Designing an antibody Fv against a pyridoxamine 5'-phosphate oxidase family protein

A helical glutamine, held by hydrogen bonds from the antibody's heavy chain, is the landmark of this site on a pyridoxamine 5'-phosphate oxidase family protein. All structures and outcomes here are computed, not measured.

Target sequence: MNRSRNRRIRMTRDQLLSSPRLGILITQRSSGVMAGVPMGVPVWFQWDGGVLSCFASKTSAKIKRLQSDPRASLLVTNVVGEPEGWVAFDGRFEIHDEGGIQLAEQLSPLYWNLDDPAKRAELEGWKQVPHAFVRLTMRPERIREGR

Starting design: VH: DVQLQESGPSLVKPSQTLSLTCSVTGDSGPNLVISWIRKFPGNRLEYMGYVYLPDLYGYNPSLKSRISITRDTSKNQYYLDLNSVTTEDTATYYCANTYNGYWGQGTLVTVSA VL: DIVLTQSPATLSVTPGNSVSLSCRASQSVLNYLHWYQQKSHESPRLLIKAGSERLSGIPSRFSGSGSGTDFTLSINSVETEDFGMYFCQQYLRSSMTFGGGTKLEIK

This is the structural model for those sequences.
């Protein structure tokens, strides 16, 4: 009667997102030799209340790309050795001049060990210029999941 | 252990450009925001502006037609240029990182014929 | 621009008594407000960071409170070395600003 559990248990979206993860932000390139080839970069993110949130420096390349084309996807996946699972959020990011630095401060202890002096110094550097950060928000138009 | 020091002329004639240099030394770590602040007779402080990156800076709107704040990262120096000065620009000028409380000693600049 | 209005402009106090200095912002600055002290012939000295964080080496008689538009610097049991000018400074916007200052003087 003792049925063994499936040793290849997969993660649900809720399980996958129960701890901090890097998201791969996928945006469009409109110019250059690689125009038309999507660009992927790792970002910190928050998923809360049906809203996907990120922050960035307002002069960063990812912000320039989103200003040109707001369509994006954010992919989150398990790391090697975990139960398999992924989620992708497809939609359009809105760029907000307020809330970026607040999100950076909120997320930094989740993604960094702030007892590390180098990480603490980086965060303190950002806090010198709170207006230099933007908040990115998306209400996904589609959520894709797999295992 | 960051040190800031202002240098430049102590006397400038009306209508000329006031040019000051801020030299930054010591173990600063990441890039600092460098600001220029002046103290008028009567103890009023005025935030003049700052520079962080070539495309990230800000000026006091009352000065924006006359002011330029720039940096030379190879020399770790920061510059204030204030055009068309009058006697009302007489003040003690400071460079600072106001976020961490690092200040130069200040330099008195007198604008006088 | 965010205007910072400090009151009173001058505050006379006998050493040993306590005082409160006010800084009011024309728009919310959240907690992005510093308090500075400046004595005669000295550079400004940062006392309180981010509304309420007292810097290391600043005497415990100094404390900061408030957020948004209303901020207070409190000095419990003023000492003779505390006389001088006090300034608030906001750094939320790219056009950073100082308040007009409060002069703390001996009564």
């Amino acid at each position: 009667m003792n049925r063994s559990r499936n040793r290849r248990i997969r993660m649900t979206r809720d399980q996958l997102l129960s701890s901090p993860r890097l998201g791969i932000l996928i945006t469009q390139r409109s110019s250059g030799v690689m125009a038309g080839v999507p660009m992927g970069v790792p970002v910190w993110f928050q998923w809360d209340g049906g809203v996907l949130s990120c922050f960035a420096s307002k002069t960063s390349a990812k912000i320039k790309r989103l200003q040109s084309d707001p369509r994006a996807s954010l992919l989150v996946t398990n790391v090697v050795g975990e139960p398999e699972g992924w989620v992708a959020f497809d939609g359009r990011f809105e760029i907000h001049d307020e809330g970026g630095i607040q999100l950076a401060e909120q997320l930094s202890p989740l993604y960094w060990n702030l007892d590390d002096p180098a990480k603490r110094a980086e965060l303190e550097g950002w806090k010198q210029v709170p207006h230099a950060f933007v908040r990115l928000t998306m209400r996904p138009e589609r959520i894709r999941e797999g295992r | 252990d960051v040190q800031l020091q202002e240098s430049g002329p102590s006397l400038v004639k009306p209508s000329q450009t006031l040019s000051l240099t801020c030299s930054v030394t010591g173990d600063s770590g990441p890039n600092l925001v460098i600001s220029w602040i002046r103290k008028f007779p009567g103890n009023r402080l005025e935030y003049m502006g700052y520079v962080y990156l070539p495309d990230l800076y800000g000026y006091n709107p009352s000065l924006k037609s006359r002011i330029s704040i720039t940096r030379d990262t190879s020399k770790n120096q920061y510059y204030l240029d204030l055009n068309s000065v009058t006697t009302e620009d007489t003040a003690t000028y400071y460079c600072a990182n106001t976020y961490n409380g690092y200040w130069g000693q200040g330099t008195l600049v007198t604008v006088s014929a | 621009d965010i205007v910072l209005t400090q009151s009173p402009a001058t505050l006379s106090v006998t050493p040993g008594n306590s005082v409160s200095l006010s800084c009011r912002a024309s728009q919310s600055v959240l907690n992005y407000l510093h308090w500075y002290q400046q004595k005669s012939h000295e550079s400004p000295r940062l006392l309180i960071k981010a509304g309420s964080e007292r810097l290391s080496g600043i005497p415990s008689r100094f404390s900061g409170s408030g957020s948004g538009t209303d901020f207070t610097l409190s000095i419990n049991s003023v000492e003779t070395e505390d006389f001088g000018m006090y300034f608030c400074q906001q750094y939320l916007r790219s056009s950073m600003t100082f308040g007009g200052g409060t002069k703390l003087e001996i009564k």

Numbering runs sequentially along each chain. Antibody residues are marked heavy or light, and all others, including that glutamine, Gln128, belong to the target. Each round edits the running best, initially the starting design.

1. Heavy G58S replaces a CDR-H2 glycine that has no lasting contact with the target. Is the variant a stronger or weaker binder than the running best? Stronger, by prediction, and the edit is kept. Serine makes no lasting contact either, so contacts do not explain the gain, though it may steady the backbone.

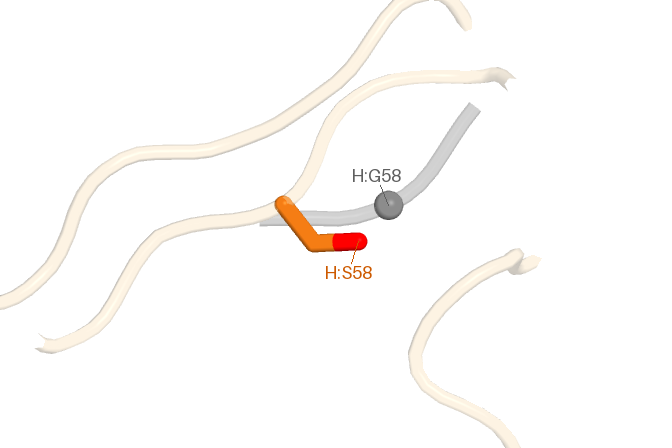
Heavy G58S, with the old residue gray and the new one orange; target residues, blue in other close-ups, are too distant to draw. In every panel, a dashed line is a polar contact in that particular model; a bond that most other predictions lack is treated as absent in the text.

2. Light Y91K replaces a CDR-L3 tyrosine that rests against Pro130. Is the predicted effect on affinity enhancing, neutral or detrimental? Severely detrimental, so the tyrosine stays. The variant cannot be placed reliably on the target. A flexible, charged lysine is probably a poor substitute for an aromatic face against the proline ring.

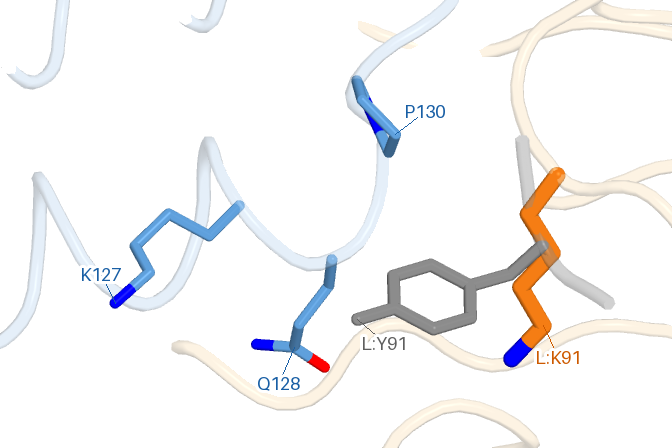
Light Y91K with target Lys127, Gln128 and Pro130.

3. Heavy D55S+L56T changes a CDR-H2 aspartate hydrogen-bonded to Thr59 and a leucine lying against Ala132. Is there reason to worry about binding? Yes, it is predicted to worsen, and neither edit is kept. Both new residues only graze those partners, and light Leu92 loses a backbone hydrogen bond to His131. Shorter reach may be responsible, but the edits cannot be judged separately.

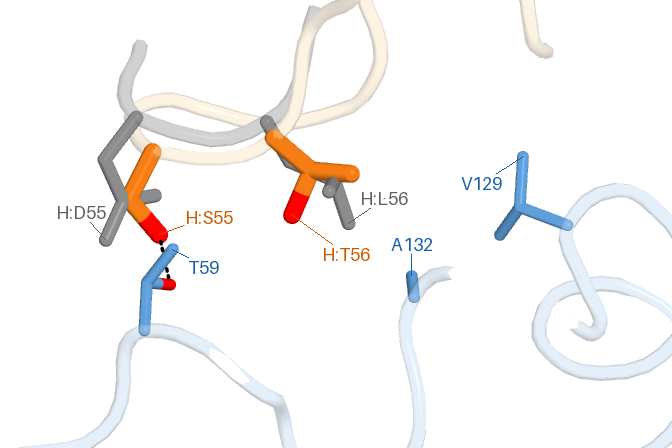
Heavy D55S+L56T with target Thr59, Val129 and Ala132.

4. Heavy Y50V replaces a CDR-H2 tyrosine that lies against Val129 and His131 and hydrogen-bonds to the latter. Does it help or hurt? It hurts predicted binding and is dropped. Valine retains only Val129. Heavy Tyr47 takes up a hydrogen bond to His131, while CDR-H2 neighbours lose contacts with Thr59, Val129 and Ala132 and gain Ser57. Valine seems too small to hold the original arrangement.

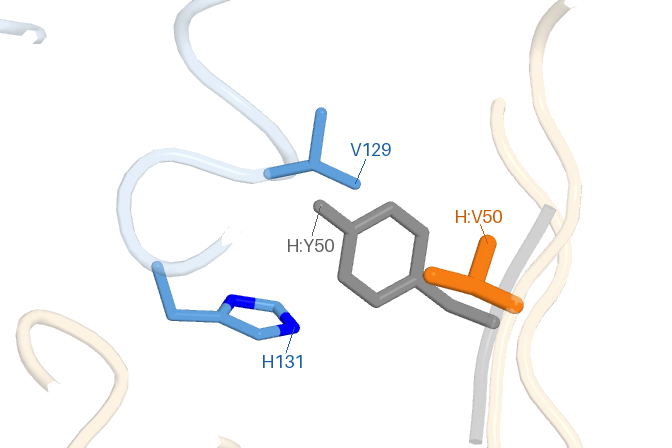
Heavy Y50V with target Val129 and His131, the old binder laid onto the new pose.

5. Heavy V33I enlarges a CDR-H1 valine that meets Gln128 through packing and a backbone hydrogen bond. Is the variant predicted to be the better binder? No, it is comparable, and valine stays. Isoleucine keeps those contacts and reaches Val129, but heavy Tyr50 and Tyr52 lose their packing there. Gains, including a salt bridge from light Lys49 to Glu124, appear to balance losses.

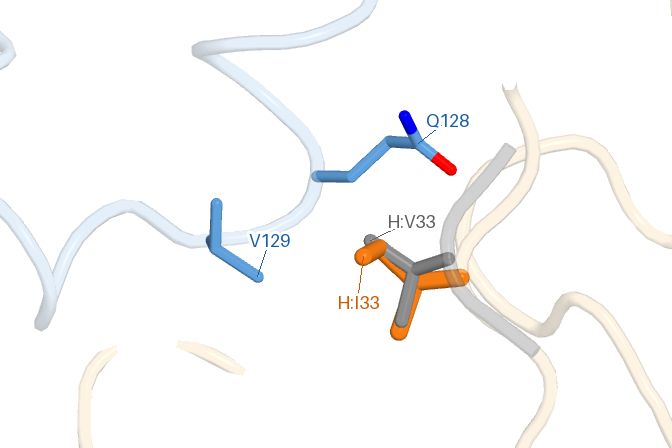
Heavy V33I with target Gln128 and Val129.

6. Light Y91K+R93D changes the tyrosine on Pro130 and a CDR-L3 arginine that brushes His131. Is this a stronger or weaker binder than the running best? Far weaker, as modelled, and both edits are dropped. No dependable binding arrangement emerges. The lysine alone does similar damage in round 2, so the aspartate's share is unknown.

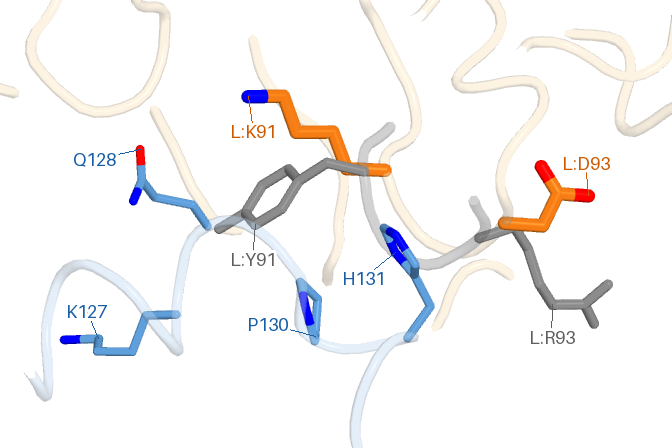
Light Y91K+R93D laid onto the earlier pose, with target Lys127, Gln128, Pro130 and His131.

7. Heavy Y99D replaces a CDR-H3 tyrosine that hydrogen-bonds to Glu124 and lies along Lys127 and Gln128. Is the computed effect on affinity enhancing, neutral or detrimental? Detrimental, so the running best stands. Aspartate keeps only the Gln128 packing, and contacts shift in other loops. It probably covers too little of the helix, and its charge may be unwelcome near Glu124.

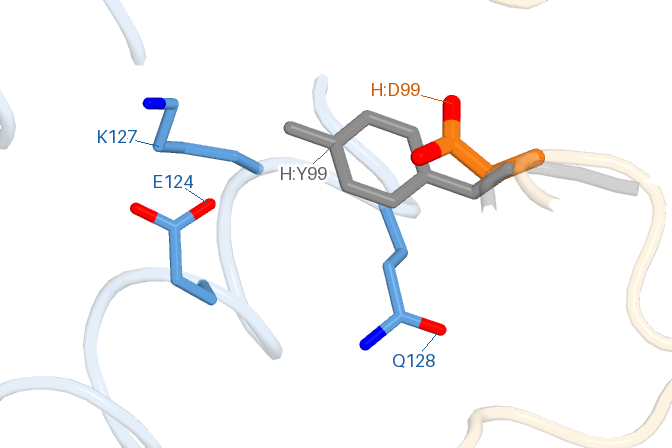
Heavy Y99D with target Glu124, Lys127 and Gln128.

8. Heavy Y99S + light Y91G changes both that tyrosine and the one against Pro130. Should binding be a concern? Yes, it is predicted to worsen greatly, and neither edit is kept. The model finds no convincing placement. Removing both rings likely leaves Lys127 to Pro130 poorly covered, though this round cannot divide the blame.

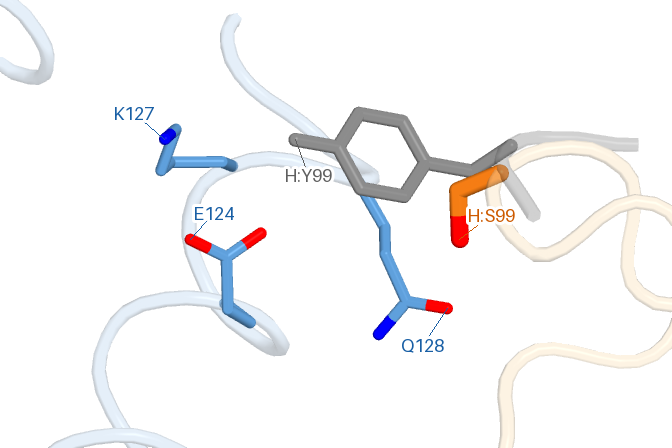
Heavy Y99S laid onto the earlier pose, with target Glu124, Lys127 and Gln128.

9. Heavy Y50T puts threonine in place of the tyrosine on Val129 and His131. Does it help or hurt? It hurts predicted binding badly and is discarded. The bound geometry becomes uncertain. Threonine, like valine, lacks the ring's reach, and its polarity may make it a still poorer partner for Val129.

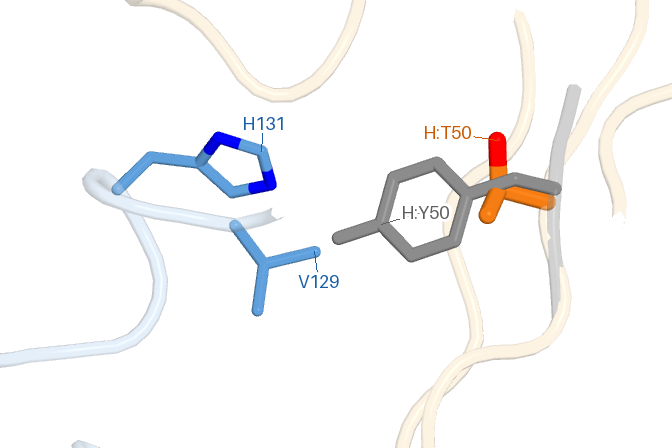
Heavy Y50T laid onto the earlier pose, with target Val129 and His131.

10. Light L92K replaces a CDR-L3 leucine whose backbone hydrogen-bonds to His131. Is this variant predicted to be the better binder? Yes, and it becomes the running best. Lysine lies against Glu98 and forms a salt bridge with it, the likely source of the gain. Light Leu30 also meets Glu98, and light Tyr91 now supplies the backbone bond to His131. Heavy Tyr99 loses its bond to Glu124, suggesting that this bond is dispensable.

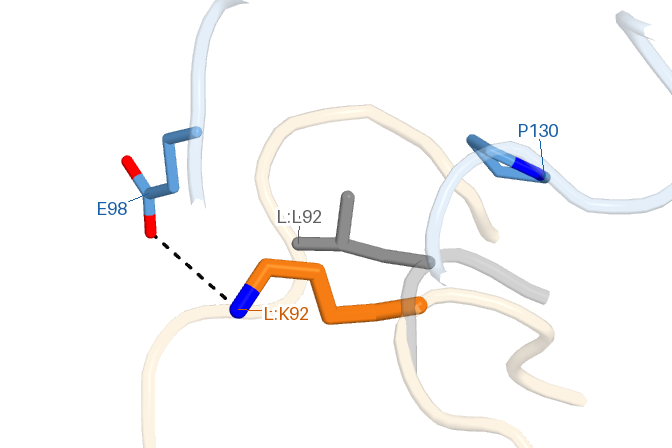
Light L92K with target Glu98 and Pro130.

11. Heavy D55E lengthens an aspartate that, in the running best, only skims Thr59. Is the variant expected to bind more strongly or more weakly? Neither, it is about on par, and aspartate stays. Glutamate also just skims Thr59, so the same charge with extra reach apparently adds nothing.

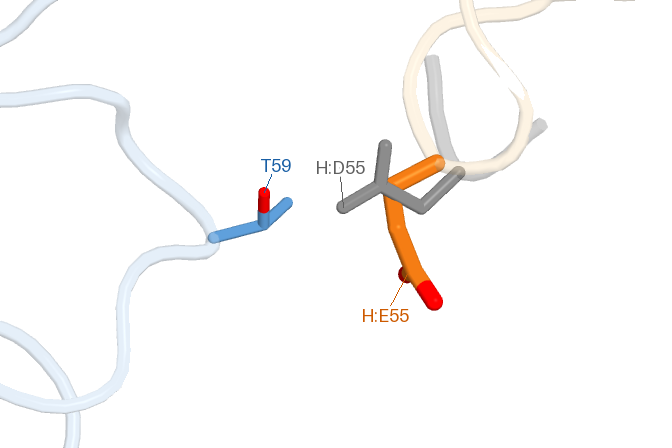
Heavy D55E with target Thr59.

12. Light Y91G, now alone, replaces the tyrosine that rests on Pro130 and bonds through its backbone to His131. Is the predicted effect on affinity enhancing, neutral or detrimental? Strongly detrimental, and the edit is dropped. Glycine scarcely reaches either residue. Together with the lysine result, this suggests that the ring itself anchors the loop.

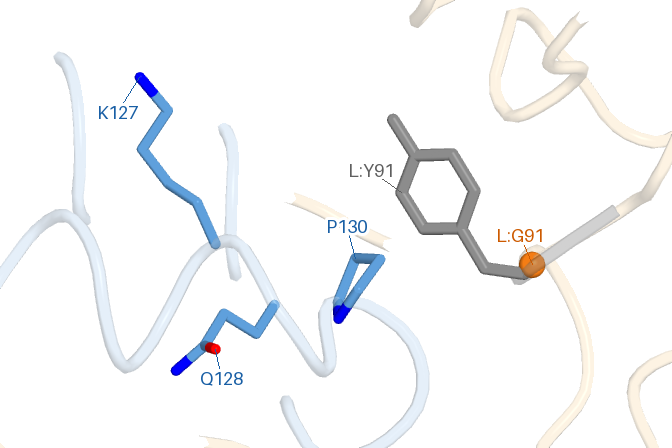
Light Y91G with target Lys127, Gln128 and Pro130.

13. Heavy L32K + light R93S changes a CDR-H1 leucine grazing Gln128 and the arginine grazing His131. Is there cause to worry? No, predicted binding is about unchanged, and the running best stands. Both replacements remain marginal, which probably explains the tolerance. Heavy Val33 gains Val129, while heavy Asn31 loses its backbone bond to Gln128 and light Leu30 leaves Glu98.

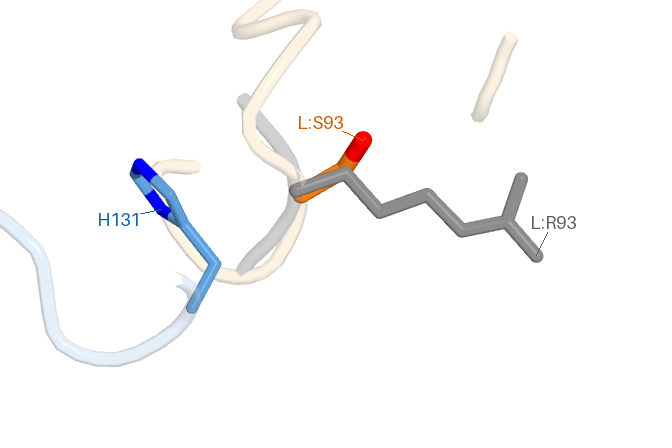
Light R93S with target His131.

14. Heavy Y52P replaces a CDR-H2 tyrosine lying over Gly125 and Val129. Does it help or hurt? It hurts modelled binding greatly, so tyrosine stays. Proline keeps Val129 but not Gly125, heavy Leu56 meets Thr59, and light Leu30 leaves Glu98. A broad ring probably suits the helix surface that glycine leaves open, and proline may also distort the loop.

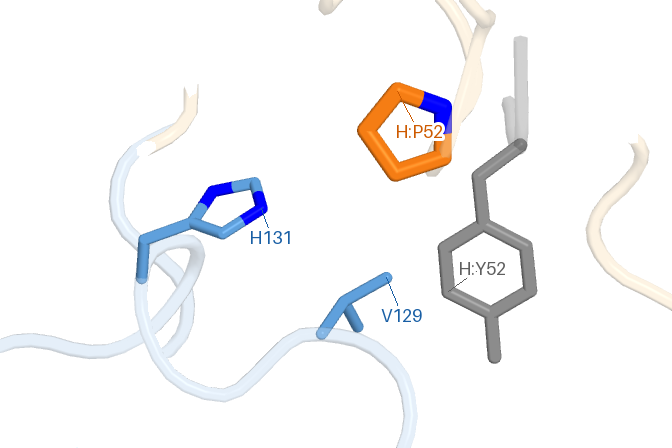
Heavy Y52P with target Val129 and His131, the old binder laid onto the new pose.

15. Heavy I34W+L56I changes a CDR-H1 isoleucine with no persistent target contact and the leucine on Ala132. Is the variant predicted to bind better? Yes, and both edits carry forward. Tryptophan likewise stays off the target, and the new isoleucine keeps Ala132. Heavy Asp55 gains a backbone hydrogen bond to Thr59, while light Leu30 leaves Glu98. The loops may be better seated, but neither edit can be credited alone.

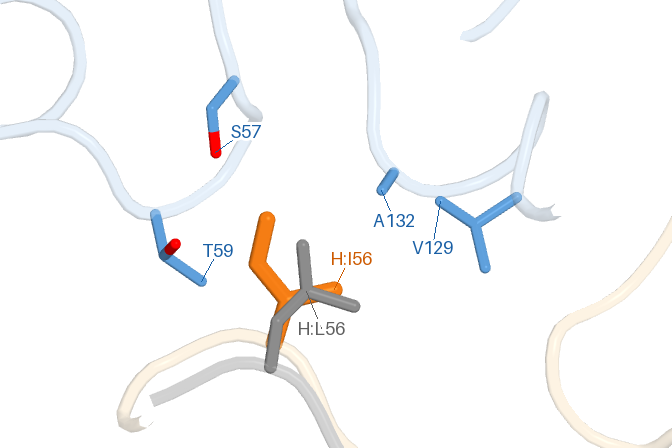
Heavy L56I with target Ser57, Thr59, Val129 and Ala132.

16. Heavy L32Y+I56P changes the leucine at the edge of Gln128 and the isoleucine on Ala132. Is this a stronger or weaker binder than the running best? Weaker, by prediction, and neither edit is kept. Tyrosine only brushes Gln128, proline has no lasting contact, and heavy Asp55 loses its hydrogen bonds to Thr59. The losses cluster around the proline, although its effect is not isolated.

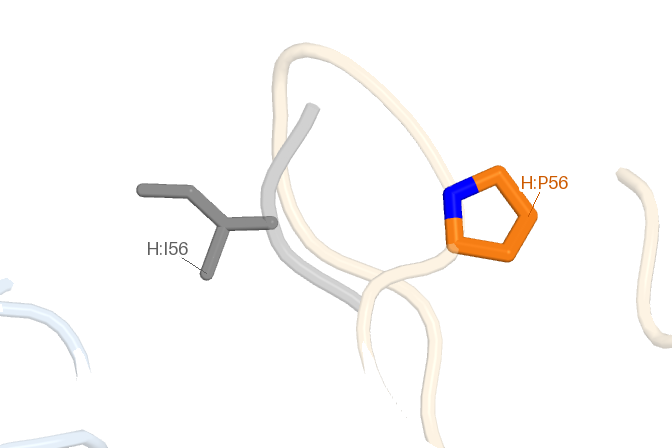
Heavy I56P, the old binder laid onto the new pose, with no target residue near enough to draw.

The overall best comes from round 15 and carries heavy G58S+I34W+L56I and light L92K. It is predicted to bind far better than the start, with a confidently modelled interface.

Final design: VH: DVQLQESGPSLVKPSQTLSLTCSVTGDSGPNLVWSWIRKFPGNRLEYMGYVYLPDIYSYNPSLKSRISITRDTSKNQYYLDLNSVTTEDTATYYCANTYNGYWGQGTLVTVSA VL: DIVLTQSPATLSVTPGNSVSLSCRASQSVLNYLHWYQQKSHESPRLLIKAGSERLSGIPSRFSGSGSGTDFTLSINSVETEDFGMYFCQQYKRSSMTFGGGTKLEIK

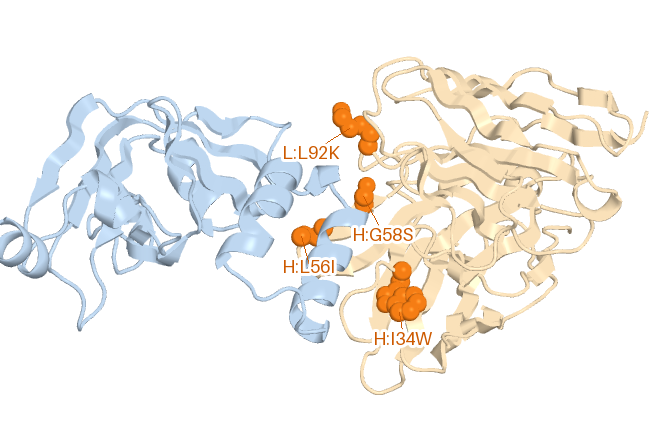
The final complex, with the target pale blue, the binder pale orange and side chains that differ from the start as orange spheres.

The predictions favor aromatic cover from Gly125 to His131: heavy Tyr52 on Gly125 and Val129, heavy Tyr99 on Lys127 and Gln128, heavy Tyr50 on Val129 and His131, and light Tyr91 on Pro130. Among these rings, Gln128 hydrogen-bonds with heavy Asn97 and the backbone of heavy Asn31 and Val33.

At the edges, they favor a positive side chain at light 92 facing Glu98, a branched hydrophobic one at heavy 56 against Ala132, and a hydrogen-bonding partner for Thr59 at heavy 55, where aspartate and glutamate fare alike. Away from the target, serine is preferred to glycine at heavy 58, while tryptophan at heavy 34 is supported only alongside heavy Ile56. Heavy 32 and light 93 appear tolerant. The predictions disfavor trading those central tyrosines for small or charged residues, and designs with proline at heavy 52 or 56.